Side-chain swaps in a nanobody against a head-tail adaptor protein

The target is a head-tail adaptor protein from Bacilli: MGKRAPVNRKNKPIQFVKVELKKDEYGDRVPTDISIFDCWSEFFSQSLATKTSTIGTIYENTVFFNIDEHHRRRVDPSHKIIFDNERYEILDIDYRPTEHDVRITAKLVK

The starting nanobody, numbered sequentially along its chain, is: QVQLVESGGGLVQAEGSLRLSCLVSGDYSRVYSQGWYRQAPGKQREFVARIDILGGTEYADSVRGRFTISKDNSKKTLYLQMGSLQPEDTAVYYCRLITYGSYWGQGTQVTVSS

Predicted structure:
């Protein structure tokens, strides 16, 4: 028999970035991602029922990232999330002390 | 995914004119600025002109008064009107789109004969 370790549901790495305009060799100001930190997250996409009910609202095509509560003060709504080579805009940051996490509601930005 | 395609290059005599076009296909949201750049054989690519989202323009000193940058957002097209062309304007001309990072076209050759 085996013993069973607790399932670690935070198995998706994500990166938090902020965007700064940096001047390049041509004198152009280029939006540049500046890394803030990386962490493990639990990722949720919307269920079919939720997708149907959110059509036409700001919550259409949103996802959730749950991260450990000790990151609570490291995130800000102006930050972006990079996950699986896709960029997400943060819509809401919800501290959930009973779950010991922070739930971030995000929306895919191409 | 964004693609830029330049057109309008060619061979022209000194003092002549050309109009370059750059068609943007794909995502046109979040554009910060657009511009034209050029690279002569054996030289580094250099800035020619840029236009921001508010229509503000900037030109390299070497082309000011001779070249005019403009755009048509409805057609996703950037233009460079080049007048009073001289042999030193001979180069491959590239358009650039600044978003999150930047995109370059493949270039169009401009050759000015004396």
């Amino acid at each position: 028999m085996g013993k069973r370790a607790p399932v670690n549901r935070k198995n998706k790495p994500i990166q938090f970035v902020k965007v700064e305009l940096k001047k390049d060799e041509y004198g152009d100001r280029v939006p540049t991602d500046i890394s803030i930190f990386d962490c493990w997250s639990e990722f949720f996409s919307q269920s079919l029922a939720t997708k149907t009910s959110t059509i036409g609202t700001i919550y259409e095509n949103t996802v959730f990232f749950n991260i450990d509560e000790h990151h609570r003060r490291r995130v800000d709504p102006s930050h972006k999330i990079i996950f699986d080579n896709e960029r997400y805009e943060i819509l809401d940051i919800d501290y959930r002390p009973t779950e010991h996490d922070v739930r971030i509601t995000a929306k895919l930005v191409k | 995914q964004v693609q830029l395609v330049e057109s309008g290059g060619g061979l022209v005599q000194a003092e002549g004119s050309l109009r370059l076009s750059c068609l943007v296909s794909g995502d046109y949201s979040r554009v910060y600025s657009q511009g034209w750049y050029r690279q002569a054989p054996g030289k580094q690519r250099e800035f020619v002109a840029r236009i921001d989202i508010l229509g503000g323009t900037e030109y390299a000193d070497s082309v000011r008064g001779r070249f005019t940058i403009s755009k048509d957002n409805s057609k996703k097209t950037l233009y460079l009107q080049m007048g009073s062309l001289q042999p030193e304007d001979t180069a491959v001309y590239y358009c650039r789109l600044i978003t999150y990072g930047s995109y370059w076209g493949q270039g169009t050759q401009v050759t000015v004969s004396s």

Every structure and outcome here comes from computational prediction, with nothing measured.

What does Arg96Gln+Thr99Leu do to the starting nanobody, the first parent? The modelled interface deteriorates sharply. The candidate has no reliable binding pose. In the parent, Arg96 of CDR3 forms salt bridges with the target's Asp24 and Asp28, while Thr99 only grazes its Pro31. Losing the positive charge is the likelier cause, though the swaps are not separated.

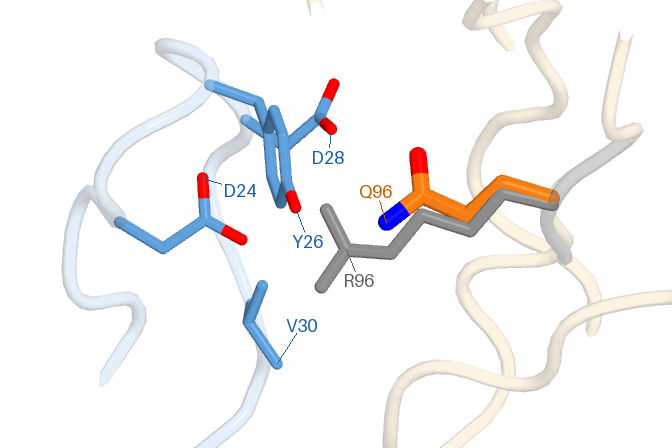
Arg96Gln overlaid on the parent's pose near target Asp24 and Asp28, with the old side chain gray, the new orange and target residues blue. The close-ups each come from a single predicted structure, whose polar contacts are dashed; the description keeps to bonds found in a majority of the models.

How does Asp27Tyr+Tyr100Trp fare? The modelled interface is essentially unchanged, and the parent stays. Position 27 in CDR1 brushes the target's Lys110 either way, and tryptophan in CDR3 rests on its Val19 and Arg87 as tyrosine did. Elsewhere, binder Arg50 gains a hydrogen bond to the backbone of target Gly27, while binder Tyr32 leaves target Arg29.

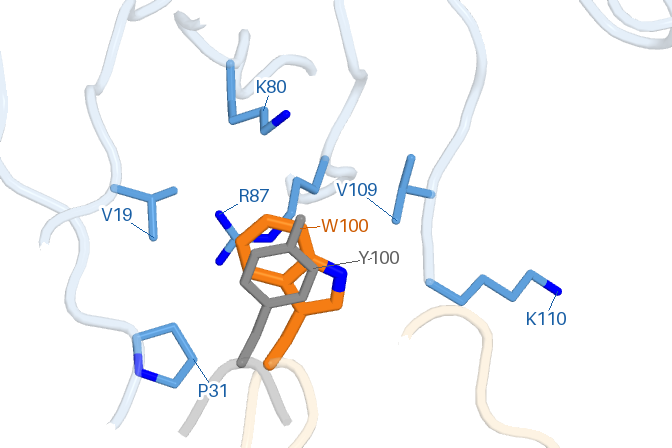
Tyr100Trp with target Val19, Pro31, Arg87 and Lys110.

What about Asp27Arg+Tyr32Phe, both in CDR1? The modelled interface improves, and this candidate becomes the parent. Arg27 makes no lasting contact. Phe32 keeps the target's Leu21 and trades its Arg29 for Pro31, which binder Ile98 now also reaches. A ring without a hydroxyl may suit this nonpolar patch, although either swap could contribute.

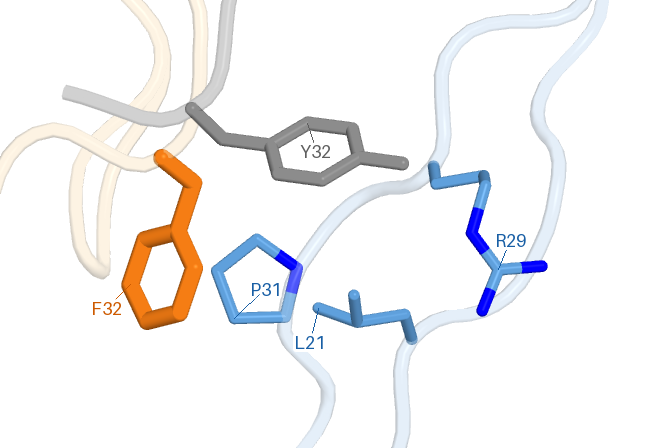
Tyr32Phe with target Leu21, Arg29 and Pro31.

What follows from Ser29Arg+Phe32Leu? The modelled interface deteriorates, so neither swap is kept. Where serine barely reached, the binder's new Arg29 lies against target Val109 and Lys110 and hydrogen-bonds to the Val109 backbone. Leu32, however, holds only target Pro31 and loses Leu21, which may outweigh that gain.

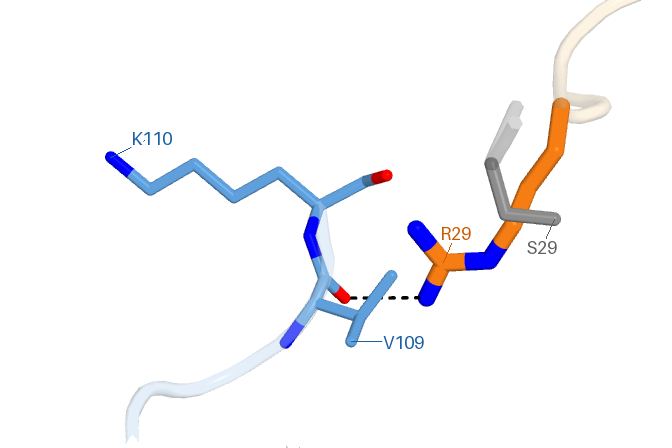
Ser29Arg with target Val109 and Lys110.

How does Arg27Asp+Ser33Gly compare? It improves the modelled interface and becomes the parent, retaining Phe32. The restored Asp27 skims target Lys110, and position 33 has no stable contact as serine or glycine. In this design, binder Ser29 hydrogen-bonds to the Lys110 backbone and Tyr100 also leans on Lys110. Glycine might let CDR1 settle differently, but the swapped residues' own contacts explain little.

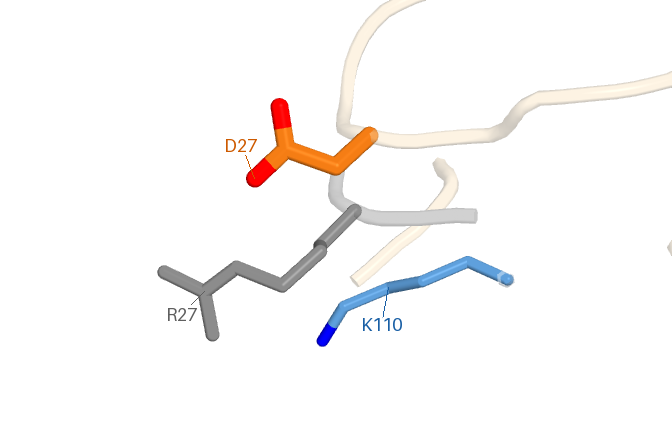
Arg27Asp with target Lys110.

What happens with Tyr28Phe+Tyr100Ile? The modelled interface deteriorates. Binder position 28 remains marginal beside target Lys110. Ile100 keeps the target's Val19 and Arg87 but misses Lys110, and binder Phe32 slips off target Leu21. A new backbone hydrogen bond between binder Gly101 and target Pro31 apparently cannot compensate.

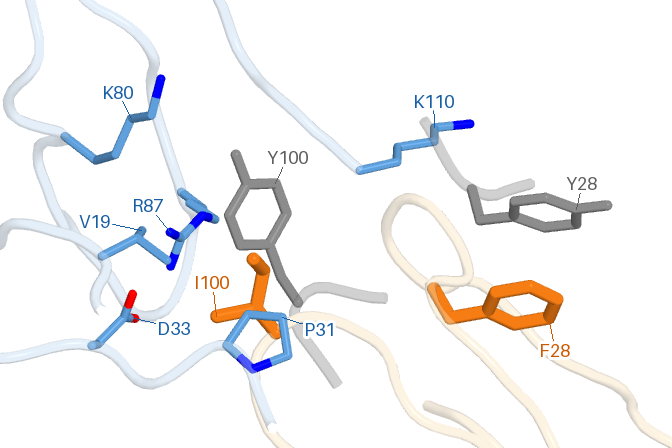
Tyr100Ile and Tyr28Phe with target Val19, Pro31, Arg87 and Lys110.

And Ser29Trp+Ile98Tyr+Tyr100Ile? The modelled interface deteriorates greatly, leaving no dependable pose. The swaps remove the serine hydroxyl near target Lys110 and put a large ring where Ile98 fitted against target Asp28, Val30 and Pro31. Since Ile100 still allowed a pose before, crowding at 29 or 98 is a reasonable suspicion.

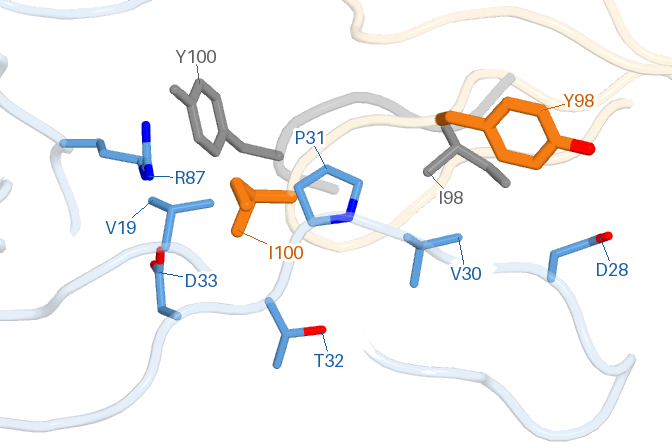
Tyr100Ile and Ile98Tyr with target Val19, Asp28, Val30, Pro31 and Arg87.

Where does Asp27Asn+Phe32Leu lead? To a large deterioration in the modelled interface. Asn27 gives up the faint touch on target Lys110, Leu32 again loses target Leu21, and binder Ile98 parts from target Val30. Leucine seems too short to span Leu21 and Pro31 as a ring does.

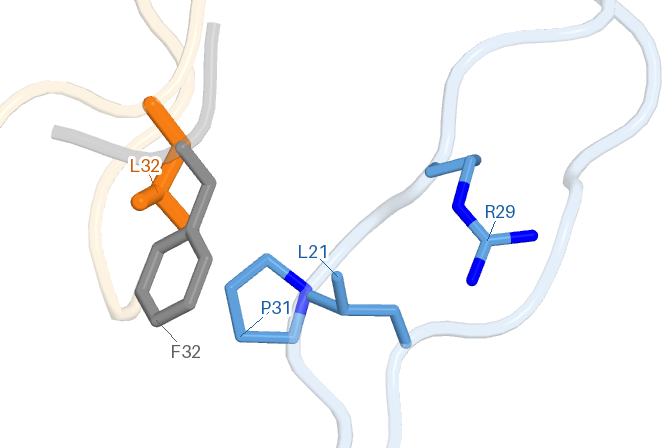
Phe32Leu with target Leu21, Arg29 and Pro31.

What is the effect of Arg96Leu+Tyr100Trp? The modelled interface deteriorates. Trp100 spreads widely, adding the target's Pro31, Lys80 and Val109 to tyrosine's partners. But Leu96 forms no salt bridges and hardly reaches target Asp28, against which binder Tyr37 also stops packing. Broader coverage does not appear to replace charge pairing.

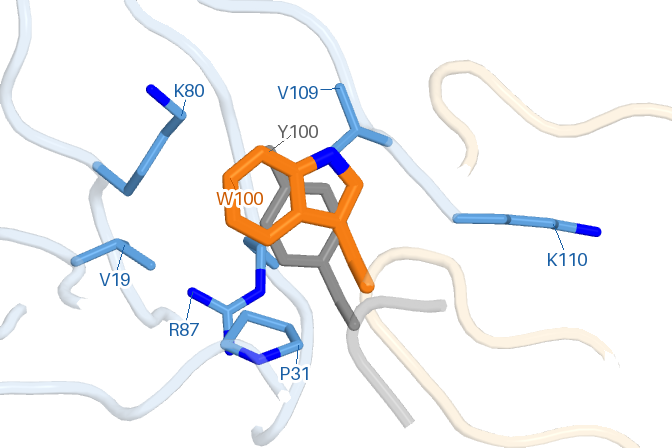
Tyr100Trp with target Val19, Pro31, Lys80, Arg87, Val109 and Lys110.

How does Arg96Phe+Tyr100Phe do? The modelled interface deteriorates severely, and the candidate cannot be placed with confidence. Position 100 loses only a hydroxyl, whereas 96 offers an uncharged ring to two target aspartates, plausibly the greater mismatch.

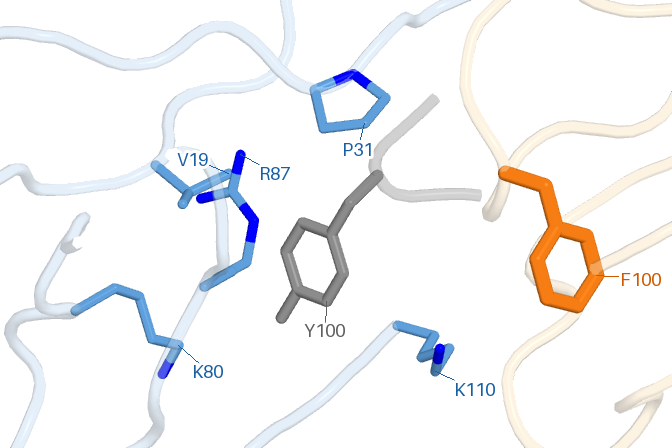
Tyr100Phe overlaid on the parent's pose near target Val19, Arg87 and Lys110.

What comes of Phe32Tyr+Arg96Lys+Tyr100Gly? Again the modelled interface deteriorates sharply, with no trustworthy pose. Lysine retains the charge but lacks arginine's forked tip for engaging two carboxylates. Glycine also removes the ring covering target Val19, Arg87 and Lys110, so lysine itself cannot be judged.

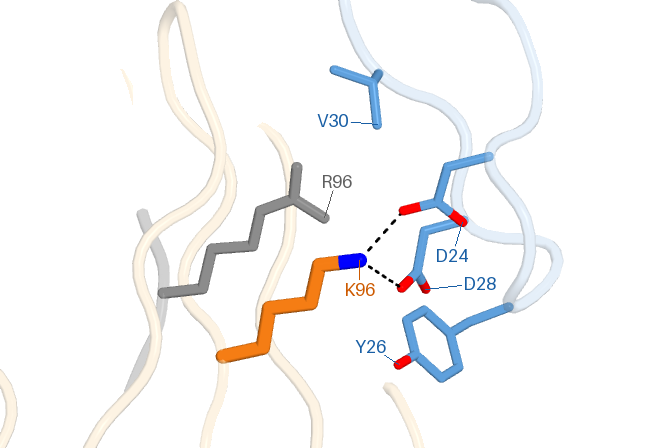
Arg96Lys with target Asp24, Tyr26, Asp28 and Val30.

What about Phe32Thr+Ile98Trp? A steep deterioration of the modelled interface follows, and the pose is uncertain. Both original side chains meet target Pro31. Threonine is probably too small to cover it together with Leu21, and tryptophan may be too bulky beside target Val30.

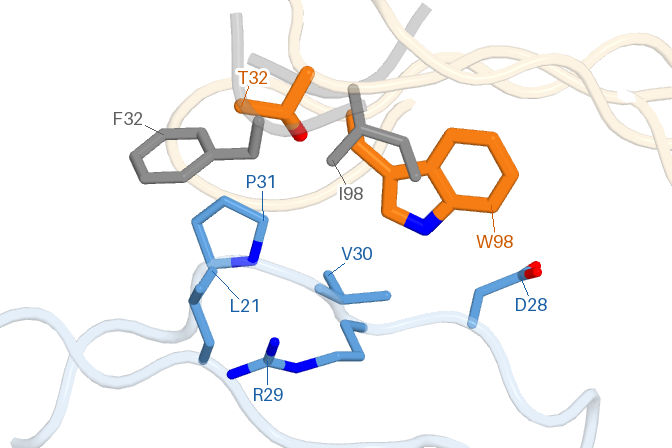
Ile98Trp and Phe32Thr with target Leu21, Asp28, Val30 and Pro31.

How does Arg30Asn+Phe32Tyr turn out? The modelled interface deteriorates. Asn30 in CDR1 only skirts target Val109 and Lys110, and Tyr32 keeps phenylalanine's partners, Leu21 and Pro31. The visible loss is binder Ser29's hydrogen bond to the backbone of target Lys110.

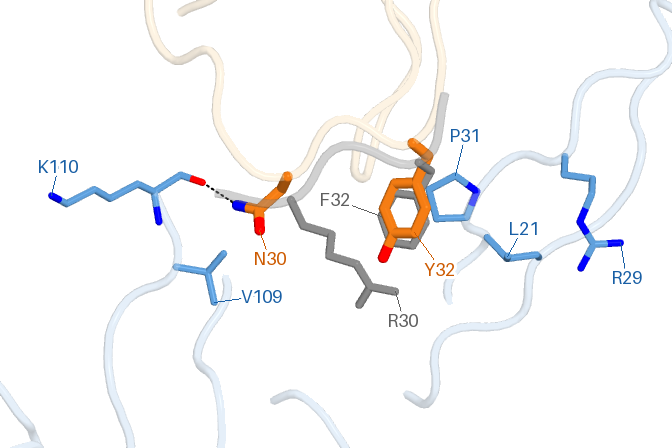
Phe32Tyr and Arg30Asn with target Leu21, Pro31, Val109 and Lys110.

What does Phe32Tyr+Tyr100Leu bring? The modelled interface deteriorates here too. Tyr32 keeps the same partners, but Leu100 retains only target Arg87, dropping Val19 and Lys110, and the binder's Ser29 bond is lost again. Leucine seems unable to cover this broad surface.

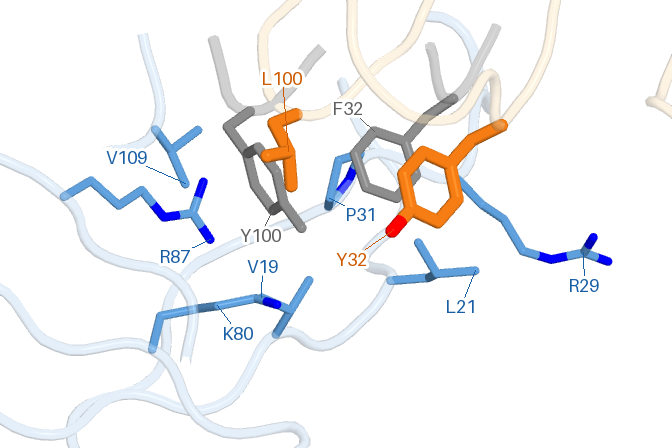
Tyr100Leu and Phe32Tyr with target Val19, Leu21, Pro31 and Arg87.

And Phe32Tyr+Tyr100Glu? The modelled interface deteriorates heavily. Glu100 merely brushes target Pro31, and binder Ser29 again lacks its bond. Only position 100 differs from the previous candidate, so glutamate fares worse than leucine. Despite the target's Arg87 and Lys110, this site appears to reward packing over opposite charge.

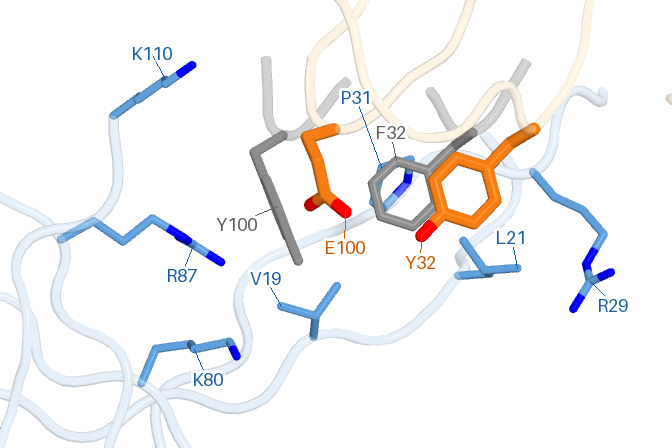
Tyr100Glu and Phe32Tyr with target Val19, Pro31, Arg87 and Lys110.

What results from Tyr28Leu+Phe32Tyr? The modelled interface deteriorates. Leu28 loses a slight touch on target Lys110, while Tyr32 still meets Leu21 and Pro31, so the contacts explain little. The repeated declines with Tyr32 suggest its hydroxyl is unwelcome, though it never changes alone.

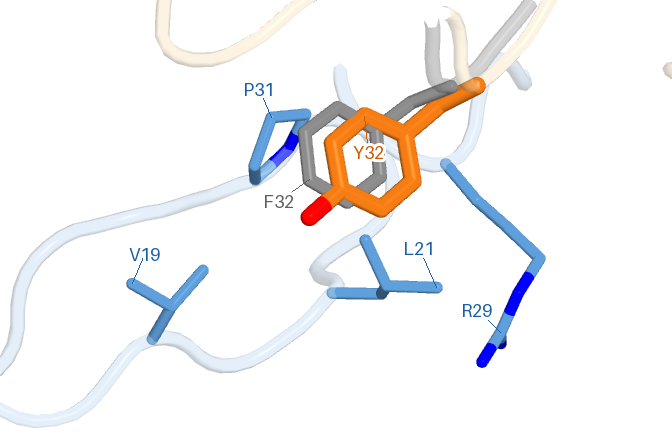
Phe32Tyr with target Val19, Leu21, Arg29 and Pro31.

How does Ser29Asp+Arg96Asn+Ile98Val fare? The modelled interface deteriorates drastically, with no convincing pose. Asparagine cannot form salt bridges to target Asp24 and Asp28, valine offers less surface to target Val30 and Pro31, and aspartate replaces the serine bonded to the Lys110 backbone. Any of these could matter.

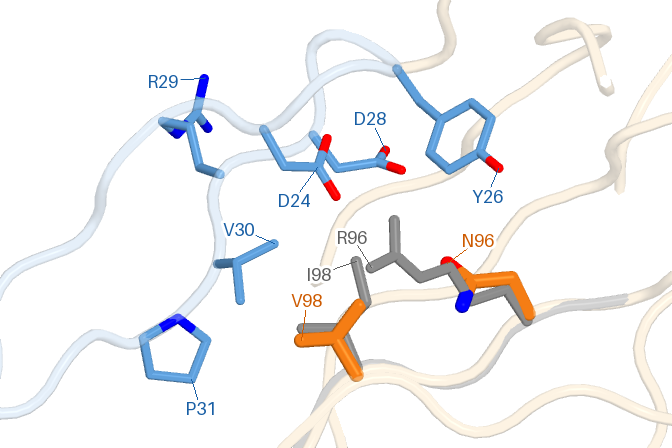
Ile98Val and Arg96Asn overlaid on the parent's pose near target Asp24, Asp28, Val30 and Pro31.

What happens with Arg30Tyr+Thr57Ile+Ser102Asn? The modelled interface improves, and all three swaps are kept. Arg30 barely met target Lys110, whereas Tyr30 hydrogen-bonds to target Glu89 and rests against Val109, using both hydroxyl and ring. Positions 57 in CDR2 and 102 in CDR3 have no persistent contact before or after, making Tyr30 the likeliest contributor, though it is not isolated.

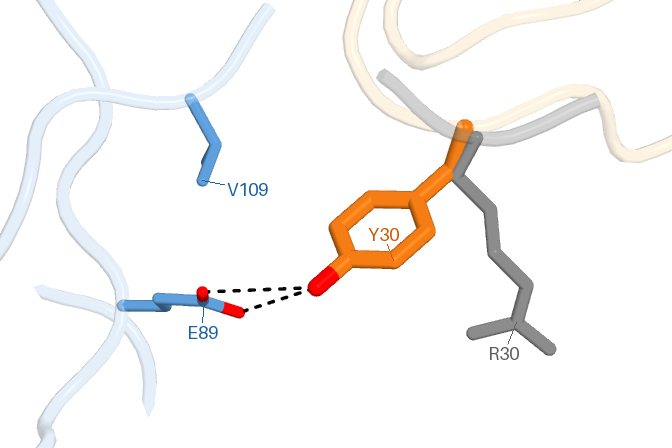
Arg30Tyr with target Glu89 and Val109.

That candidate, the starting nanobody with Arg30Tyr+Tyr32Phe+Ser33Gly+Thr57Ile+Ser102Asn, is the best overall. Its modelled interface is greatly improved over the start, and is predicted with moderate confidence. Its sequence is: QVQLVESGGGLVQAEGSLRLSCLVSGDYSYVFGQGWYRQAPGKQREFVARIDILGGIEYADSVRGRFTISKDNSKKTLYLQMGSLQPEDTAVYYCRLITYGNYWGQGTQVTVSS

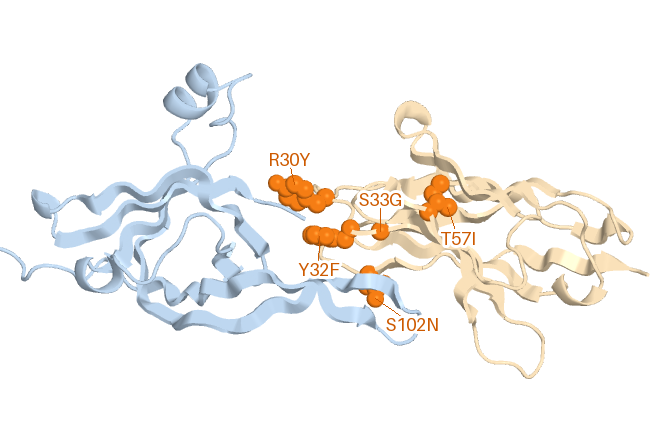
The final complex, with the target pale blue, the binder pale orange and side chains that differ from the start as orange spheres.

What does this target want from a binder? The predictions favor arginine at binder position 96, paired with target Asp24 and Asp28; every candidate replacing it declines, always alongside other swaps. Binder Arg50 and Tyr37 also hold Asp28, while Tyr37, Arg45 and Trp104 lie against target Tyr26. These framework and CDR2 contacts persist from start to finish, but their residues are never varied.

On the nonpolar strand surface, the predictions favor phenylalanine at binder 32 across target Leu21 and Pro31, isoleucine at 98 against target Val30, and a large aromatic at 100 over target Val19 and Arg87. Near the end of the target's chain, they favor serine at binder 29 bonding to the Lys110 backbone and tyrosine at 30 reaching Glu89 and Val109. They disfavor designs with an uncharged residue at 96, a smaller side chain at 32, a bulky ring at 98, or a small, aliphatic or acidic residue at 100.